Biochemist: What surface does this minibinder cover on its target, the DUF1273 domain-containing protein from Bacteroides?

The target sequence: MNNLHSKAIAFTGHRFIPFERQPKLKSLLRQSIANIYKQGYYTYYCGMAIGFDLLASEVIISMKEQSYPNLKLIAVVPYRNQSERFSQRDKQRYNNALSKADKVIVLSENYTPKCFLQRNDYMLDHTSCVFAYLSRIDRGGTYYTCKKAVDRRISVVNFFSEQHPQINNNHITK

The starting binder: MGDFFFFFLDLFFSYLKENFPSLSSEESRDQLRSYFYSELEDGYMEFLIKNPDASDEEIASILAGVYRRVIRILRRLLQ

Backbone model:
């Protein structure tokens, strides 16, 4: 059963997500992960950055512990001391996620100039779909990771709602 | 010190500690740290993608630019 990697998802997203957007993002992730679980998608690669990565890893862990036992989290750590400069809260989230990951891959012992890019390339090389949180479509590491995925014909699902972020801030029931 | 990314990250954290002890909550400080981390990483990765042969001086210049921009934004918010 070594075809699981062909049905694998990579997470990529912004390191900052406003608190007011996080509950809906978690809900959308849960719905999508549950839906494709029925289609045999179990394995999720996470780069373990702050923001979207930690949020998404926590969704995977929560769902695995509840009703989705076949879910697998593969942590892809760009360098060993990645969390050294995280806030204390994010260090706790990071350590908890690593302790519950099904596999932890450390790509480098030390920081290097290209370690973040190498981490992203590793994940794209092992996945057929990207779950993204991309609000800035013209710049930044998340944008370029998504662009690289599209260039490689890897499907990209963006969980940032383009259906009027301003409306979300002004009551979307309108 | 080939680690300009971490130099500016530490510099920003020191700036917050020195200049915003009166921020209303630790959560607000953590959000500012995450915001700066995001802006710094995005600028860094974008620059390296576009300039694979960039010198250390060019990298430092880009990261310094991000730092100055974020500091300017923070100062305006506190007027």
């Amino acid at each position: 059963m070594n075809n699981l990697h062909s049905k694998a998802i990579a997470f990529t997203g912004h390191r900052f997500i406003p608190f007011e957007r996080q509950p809906k993002l978690k809900s959308l992730l849960r719905q999508s992960i549950a839906n494709i679980y029925k289609q045999g998608y179990y394995t999720y690669y996470c780069g373990m950055a702050i923001g979207f990565d930690l949020l998404a890893s926590e969704v995977i862990i929560s769902m695995k512990e509840q009703s989705y036992p076949n879910l697998k989290l593969i942590a892809v750590v760009p360098y060993r001391n990645q969390s050294e400069r995280f806030s204390q809260r994010d260090k706790q989230r990071y350590n908890n996620a690593l302790s519950k990951a099904d596999k932890v891959i450390v790509l480098s012992e030390n920081y290097t100039p290209k370690c973040f890019l190498q981490r992203n390339d590793y994940m794209l090389d092992h996945t057929s779909c990207v779950f993204a949180y991309l609000s800035r479509i013209d710049r930044g590491g998340t944008y370029y990771t998504c662009k690289k995925a599209v260039d490689r014909r890897i499907s990209v699902v963006n969980f940032f709602s383009e259906q009027h972020p301003q409306i979300n801030n002004n009551h979307i029931t309108k | 010190m080939g680690d300009f990314f971490f130099f500016f990250l530490d510099l920003f954290f020191s700036y917050l500690k020195e200049n915003f002890p009166s921020l209303s909550s630790e959560e607000s400080r953590d959000q500012l740290r995450s915001y700066f981390y995001s802006e710094l990483e995005d600028g860094y990765m974008e620059f390296l993608i576009k300039n694979p042969d960039a010198s250390d001086e060019e990298i430092a210049s880009i990261l310094a630019g991000v730092y100055r921009r974020v500091i300017r934004i923070l100062r305006r918010l506190l007027q």

Structural biologist: It covers helices and loops rich in arginines and aromatic residues, mostly with its second helix, helped by its first. All structures and outcomes here are computed predictions, not laboratory measurements.

Biochemist: The first trial mutates the binder with Y37Q+E41D+Y44W+E46W. What do the original residues touch, and what happens?

Structural biologist: On the target, Y37 touches I50 and F86; E41 touches R15, F116 and R119; Y44 touches Y111 and P113; and E46 touches R139 and Y144. The variant ranks far lower. It cannot be placed reliably, so contacts offer no explanation.

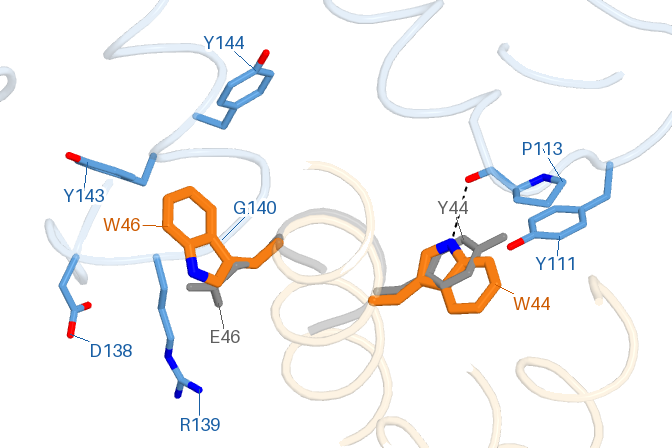
Y44W+E46W near target Y111, P113 and Y144, with old side chains gray, new ones orange and target residues blue. These views use one predicted model apiece and draw its polar contacts as dashes; the discussion ignores those that don't recur across predictions.

Biochemist: What about Y37R+E46N?

Structural biologist: Starting again from those contacts with target I50, F86, R139 and Y144, it ranks lower. R37 retains its packing, while N46 hydrogen-bonds to Y144 but leaves R139. Binder E41 also loses its salt bridge to target R119. Extra positive charge may suit this surface poorly.

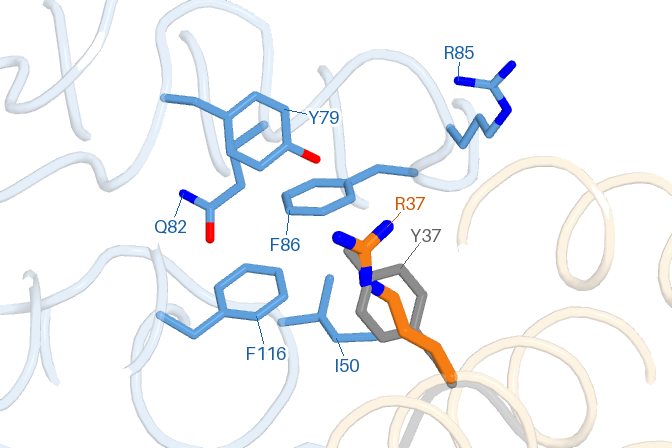
Y37R beside target I50 and F86.

Biochemist: And E39K+E46Y?

Structural biologist: E39 forms salt bridges with target R136 and R139, and E46 also touches R139. This ranks far lower. K39 has no stable partner and Y46 only grazes target G140, suggesting the arginines prefer acidic neighbours.

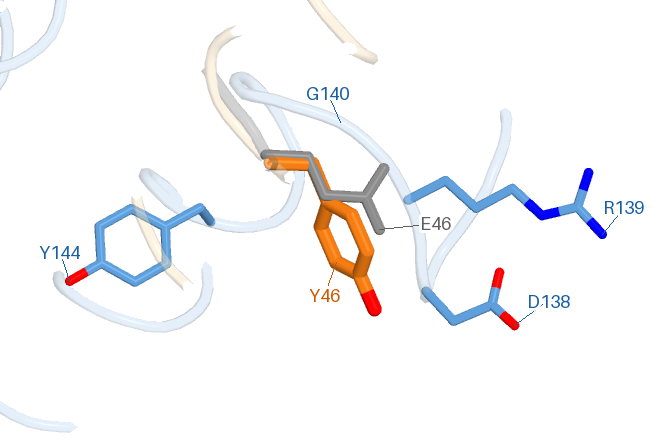
E46Y near target R139 and G140.

Biochemist: How does D30N+E46Q fare?

Structural biologist: D30 only brushes target S87 and R89, while E46 lies against R139 and Y144. The amides rank lower. Those contacts survive and Q46 adds a hydrogen bond to target G140's backbone, so lost charge may matter, as may binder E41 again losing target R119.

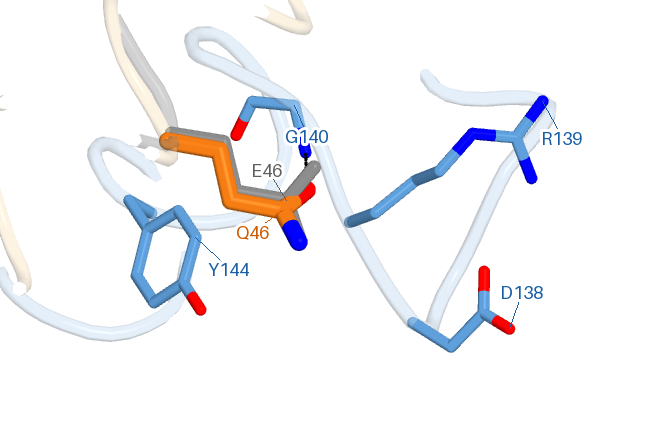
E46Q with target R139, G140 and Y144.

Biochemist: What does E39L+E46W do?

Structural biologist: It replaces both glutamates contacting target R139, and ranks lower. W46 rests against target R139, G140 and Y143, but L39 makes no lasting contact. Aromatic packing apparently cannot make up for the missing acids.

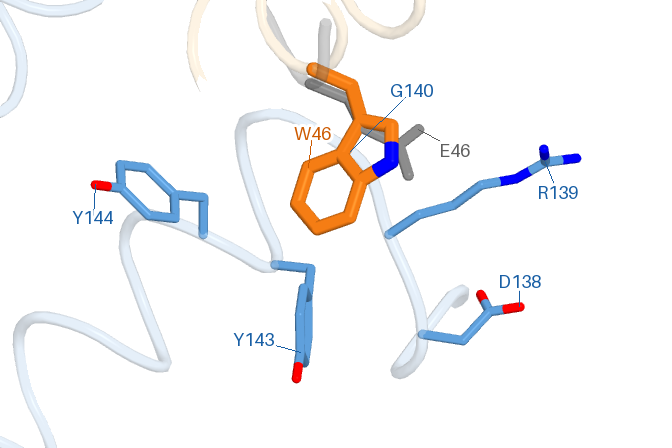
E46W among target R139, G140 and Y143.

Biochemist: And Y44H+I49E?

Structural biologist: Y44 hydrogen-bonds to target Y111 and the P113 backbone, and I49 contacts target L117 and Y144. The ranking is about level, so the starting design stays. H44 keeps both bonds and E49 adds a salt bridge to target K148, perhaps offset by packing lost elsewhere.

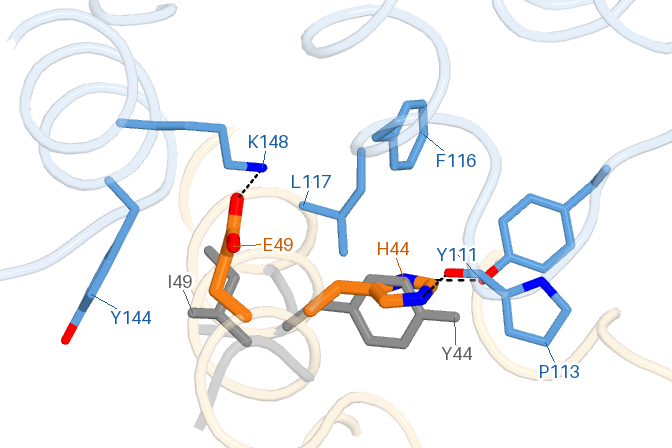
Y44H+I49E with target Y111, P113 and K148.

Biochemist: What happens with F6L+D42E?

Structural biologist: F6 touches target Y79, R85 and Y111; D42 pairs with target R136 and contacts G140 and G141. This ranks higher, becoming the best design so far. L6 gives up Y79, while E42 trades R136 for added hydrogen bonds with target H14, G141 and T142. Glutamate's longer reach is a plausible cause, though neither mutation is isolated.

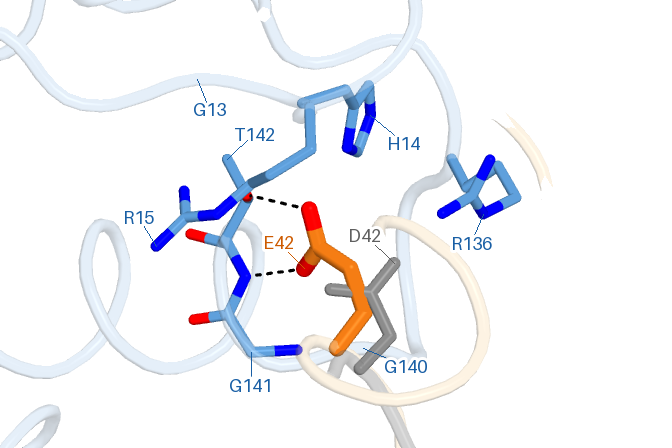
D42E among target H14, R136, G141 and T142.

Biochemist: From that design, what about F13L+E46D?

Structural biologist: F13 leans on target R85, and E46 now contacts target G140 alongside R139 and Y144. The pair ranks far lower. L13 keeps R85, but D46 misses Y144, and binder K50 loses its hydrogen bond there. Length may matter as well as charge.

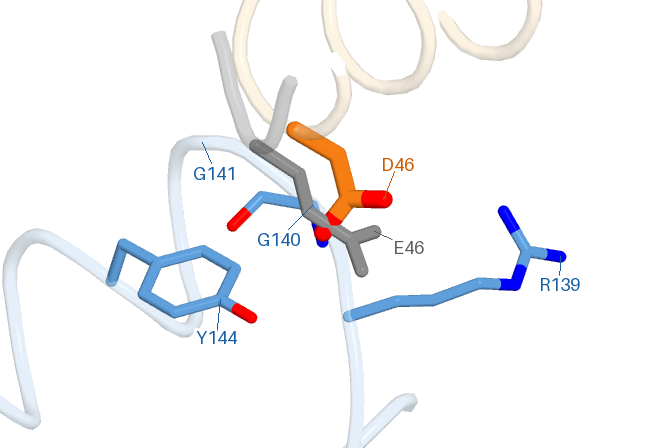
E46D near target R139, G140 and Y144.

Biochemist: How about S34A+S38D+Y44F+L77R?

Structural biologist: S34 skims target F16 and its surroundings, S38 touches R15 and F16, Y44 bonds to Y111 and P113, and L77 has no steady partner. The combination ranks higher and is carried forward. A34 settles against F16, and F44 keeps P113 packing without the hydrogen bonds. D38 bonds to the R15 backbone and forms a salt bridge with target R136, which may contribute, although the four mutations cannot be separated.

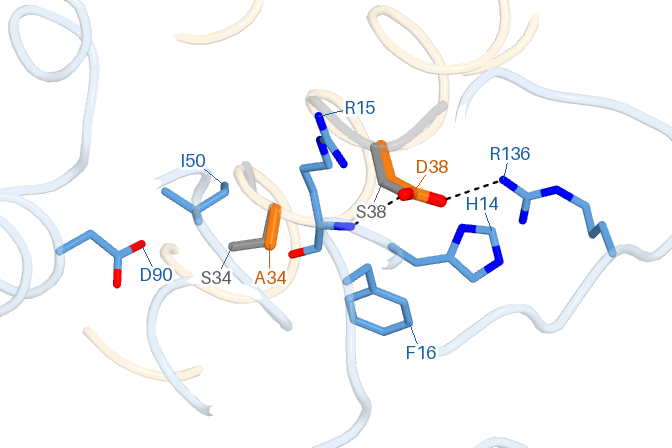
S34A+S38D with target R15, F16 and R136.

Biochemist: And E39D+E46M?

Structural biologist: Here E39 pairs with target R136, while E46 bonds to target G140's backbone. The result ranks far lower. Both interactions disappear, probably because aspartate falls short and methionine lacks glutamate's hydrogen-bonding oxygens.

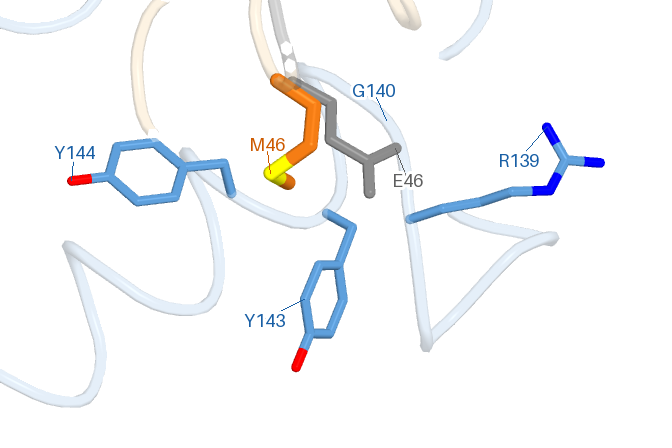
E46M beside target R139, G140 and Y144.

Biochemist: What comes of L6F+E42D?

Structural biologist: L6 touches target R85 and Y111, and E42 engages target R15 and G140 through T142. Restoring the original residues ranks lower. F6 has the same partners as L6, while D42 returns to target R136 and loses R15 and T142, supporting the idea that reach matters.

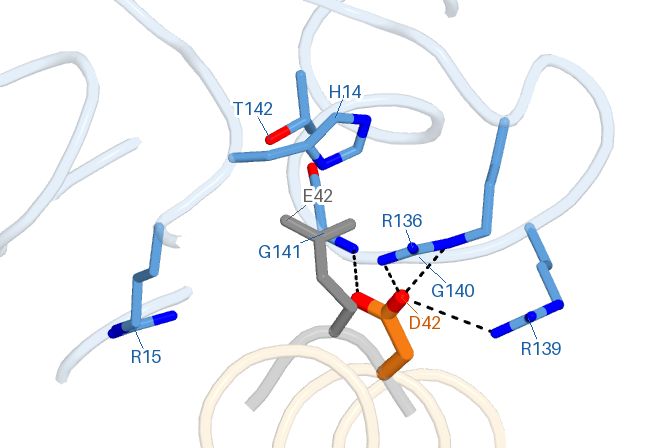
E42D among target R15, R136 and T142.

Biochemist: What about M1S+E41T?

Structural biologist: M1 has no regular target contact; E41 forms salt bridges with target R15 and R119 and touches F116. This ranks higher and becomes the best design so far. S1 stays unengaged, and T41 touches R15 and F116 without salt bridges. Binder D38 and E42 gain contacts with target H14, so a smaller neighbour may help them settle.

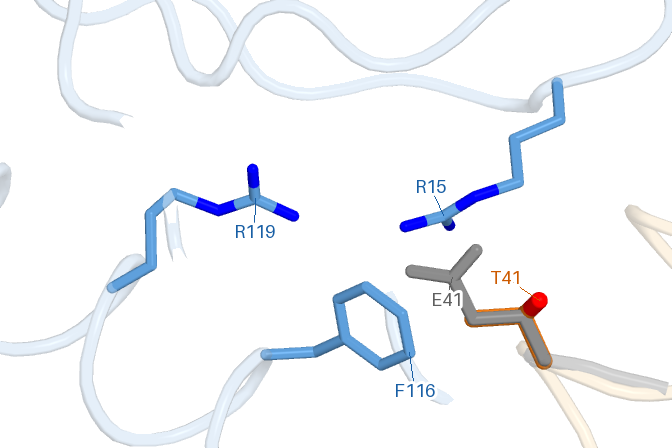
E41T with target R15, F116 and R119.

Biochemist: And E42R+E46D?

Structural biologist: These glutamates hydrogen-bond along target G140 through T142. Replacing them ranks far lower. The binder shifts, R42 finds no stable partner and D46 only grazes target R139. A long cation probably suits this basic site poorly.

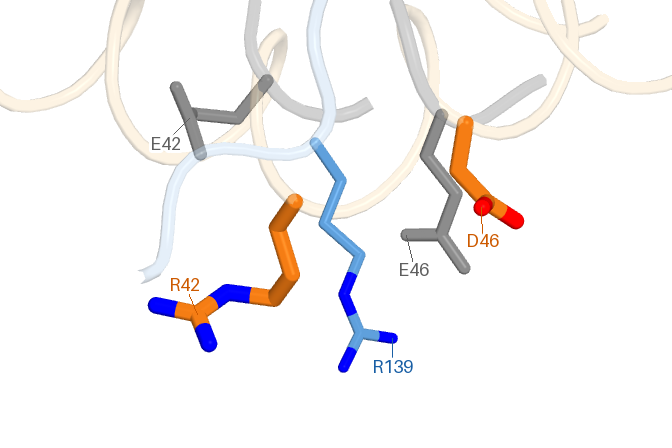
E42R+E46D near target R139, with the old binder laid onto the new pose.

Biochemist: How does E27L+E39W+M45L+I49L fare?

Structural biologist: On the target, E27 touches F19, E39 pairs with R136, and M45 and I49 share L117. The variant ranks far lower. With no trustworthy placement of the binder, the cause remains unclear.

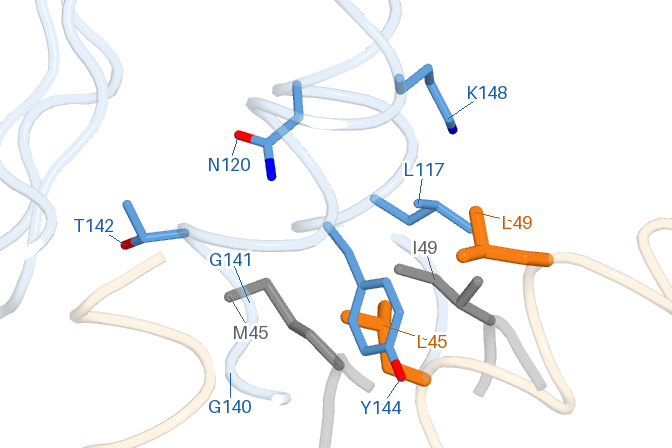
M45L+I49L near target L117, G141 and Y144.

Biochemist: What about F5Y+I59E?

Structural biologist: F5 lies against target Y111 and F116, while I59 lacks a steady partner. The ranking hardly moves, and neither mutation is kept. Y5 preserves the packing and E59 just brushes target P113, consistent with little change.

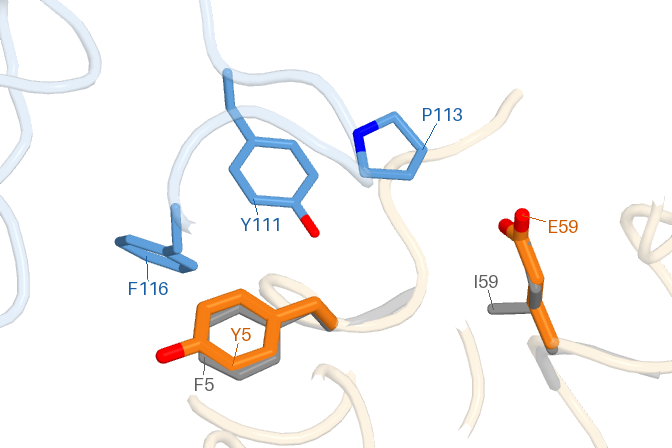
F5Y+I59E with target Y111, P113 and F116.

Biochemist: And F5I+L9F?

Structural biologist: F5 has those same aromatic partners, and L9 touches target R85. This one ranks lower. F9 retains R85, but binder I5 and T41 both lose target F116, suggesting a ring at position 5 covers that patch better.

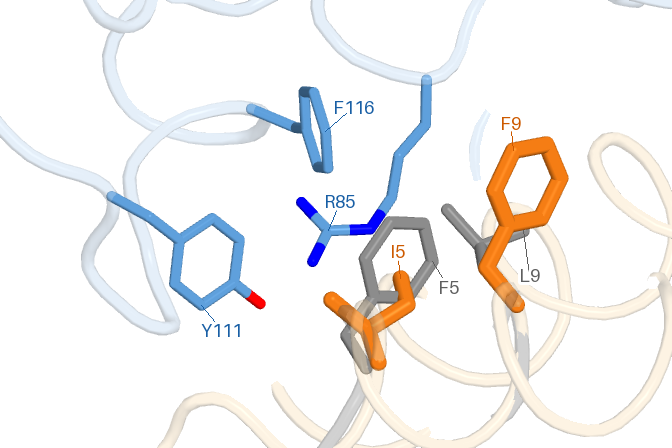
F5I+L9F beside target R85, Y111 and F116.

Biochemist: What does F13N+M45E do?

Structural biologist: F13 now only grazes target R85, and M45 contacts target F116, L117 and G141. The variant ranks about equally and is not retained. N13 loses contact, while E45 keeps the packing and adds a salt bridge to target R15 and a hydrogen bond to N120. The cost of burying a charge may cancel those gains.

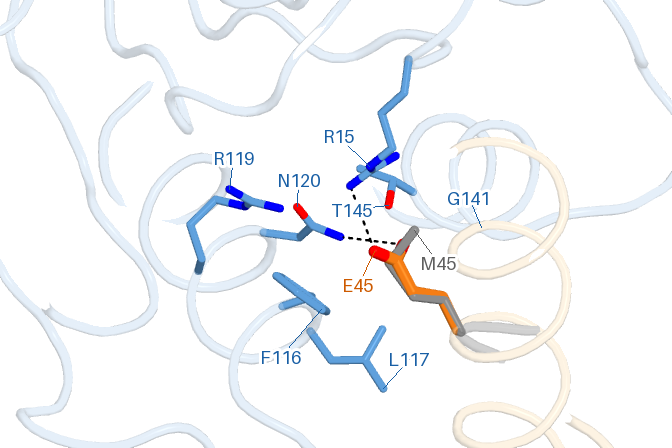
M45E among target R15, F116, L117 and N120.

Biochemist: And F5R+F13G+Y35S+E46K?

Structural biologist: On the target, F5 touches Y111 and F116, F13 brushes R85, Y35 touches F16, and E46 contacts R139, G140 and Y144. This ranks far lower, with no dependable pose. Losing three rings and adding positive charge could both contribute.

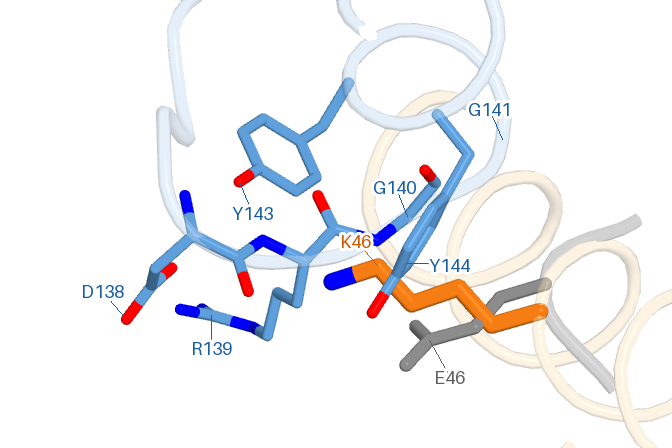
E46K near target R139, G140 and Y144, with the variant laid onto the earlier design's pose.

Biochemist: Which design is best overall?

Structural biologist: The one carrying M1S+F6L+S34A+S38D+E41T+D42E+Y44F+L77R. It ranks far higher than the start, with a confidently predicted interface.

Its sequence: SGDFFLFFLDLFFSYLKENFPSLSSEESRDQLRAYFYDELTEGFMEFLIKNPDASDEEIASILAGVYRRVIRILRRRLQ

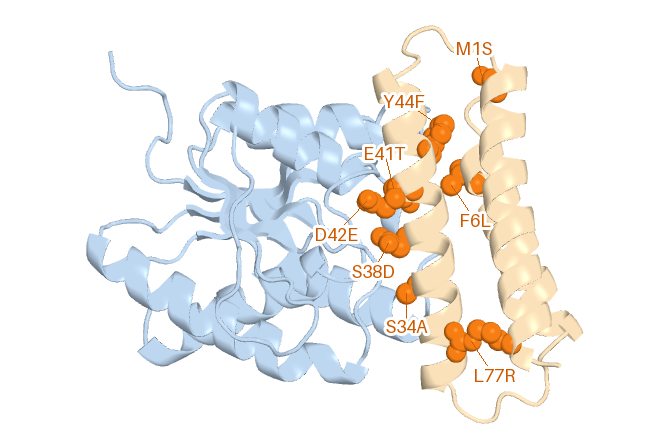
The whole final complex, with the target pale blue, the binder pale orange and side chains that differ from the start as orange spheres.

Biochemist: What does this target want from a binder?

Structural biologist: The predictions favor well-placed acids along the binder's second helix: D38 at target H14, R15 and R136; E39 at R136; E42 at H14 and G140 through T142; and E46 at R139, G140 and Y144. Not every salt bridge is needed, since threonine serves at binder position 41.

Around these, they favor hydrophobic packing: a ring at binder position 5 against target Y111 and F116, binder A34 and Y35 against target F16, binder Y37 against target I50 and F86, binder F44 against target P113, and binder M45 and I49 against target L117. Glutamate also appears tolerated at 45 or 49, where it finds a basic partner.

They disfavor adding positive charge opposite the target's arginines, and shortening or replacing the binder's glutamates at 39, 42 and 46. Every variant that loses one of those three ranks lower, though always alongside other mutations.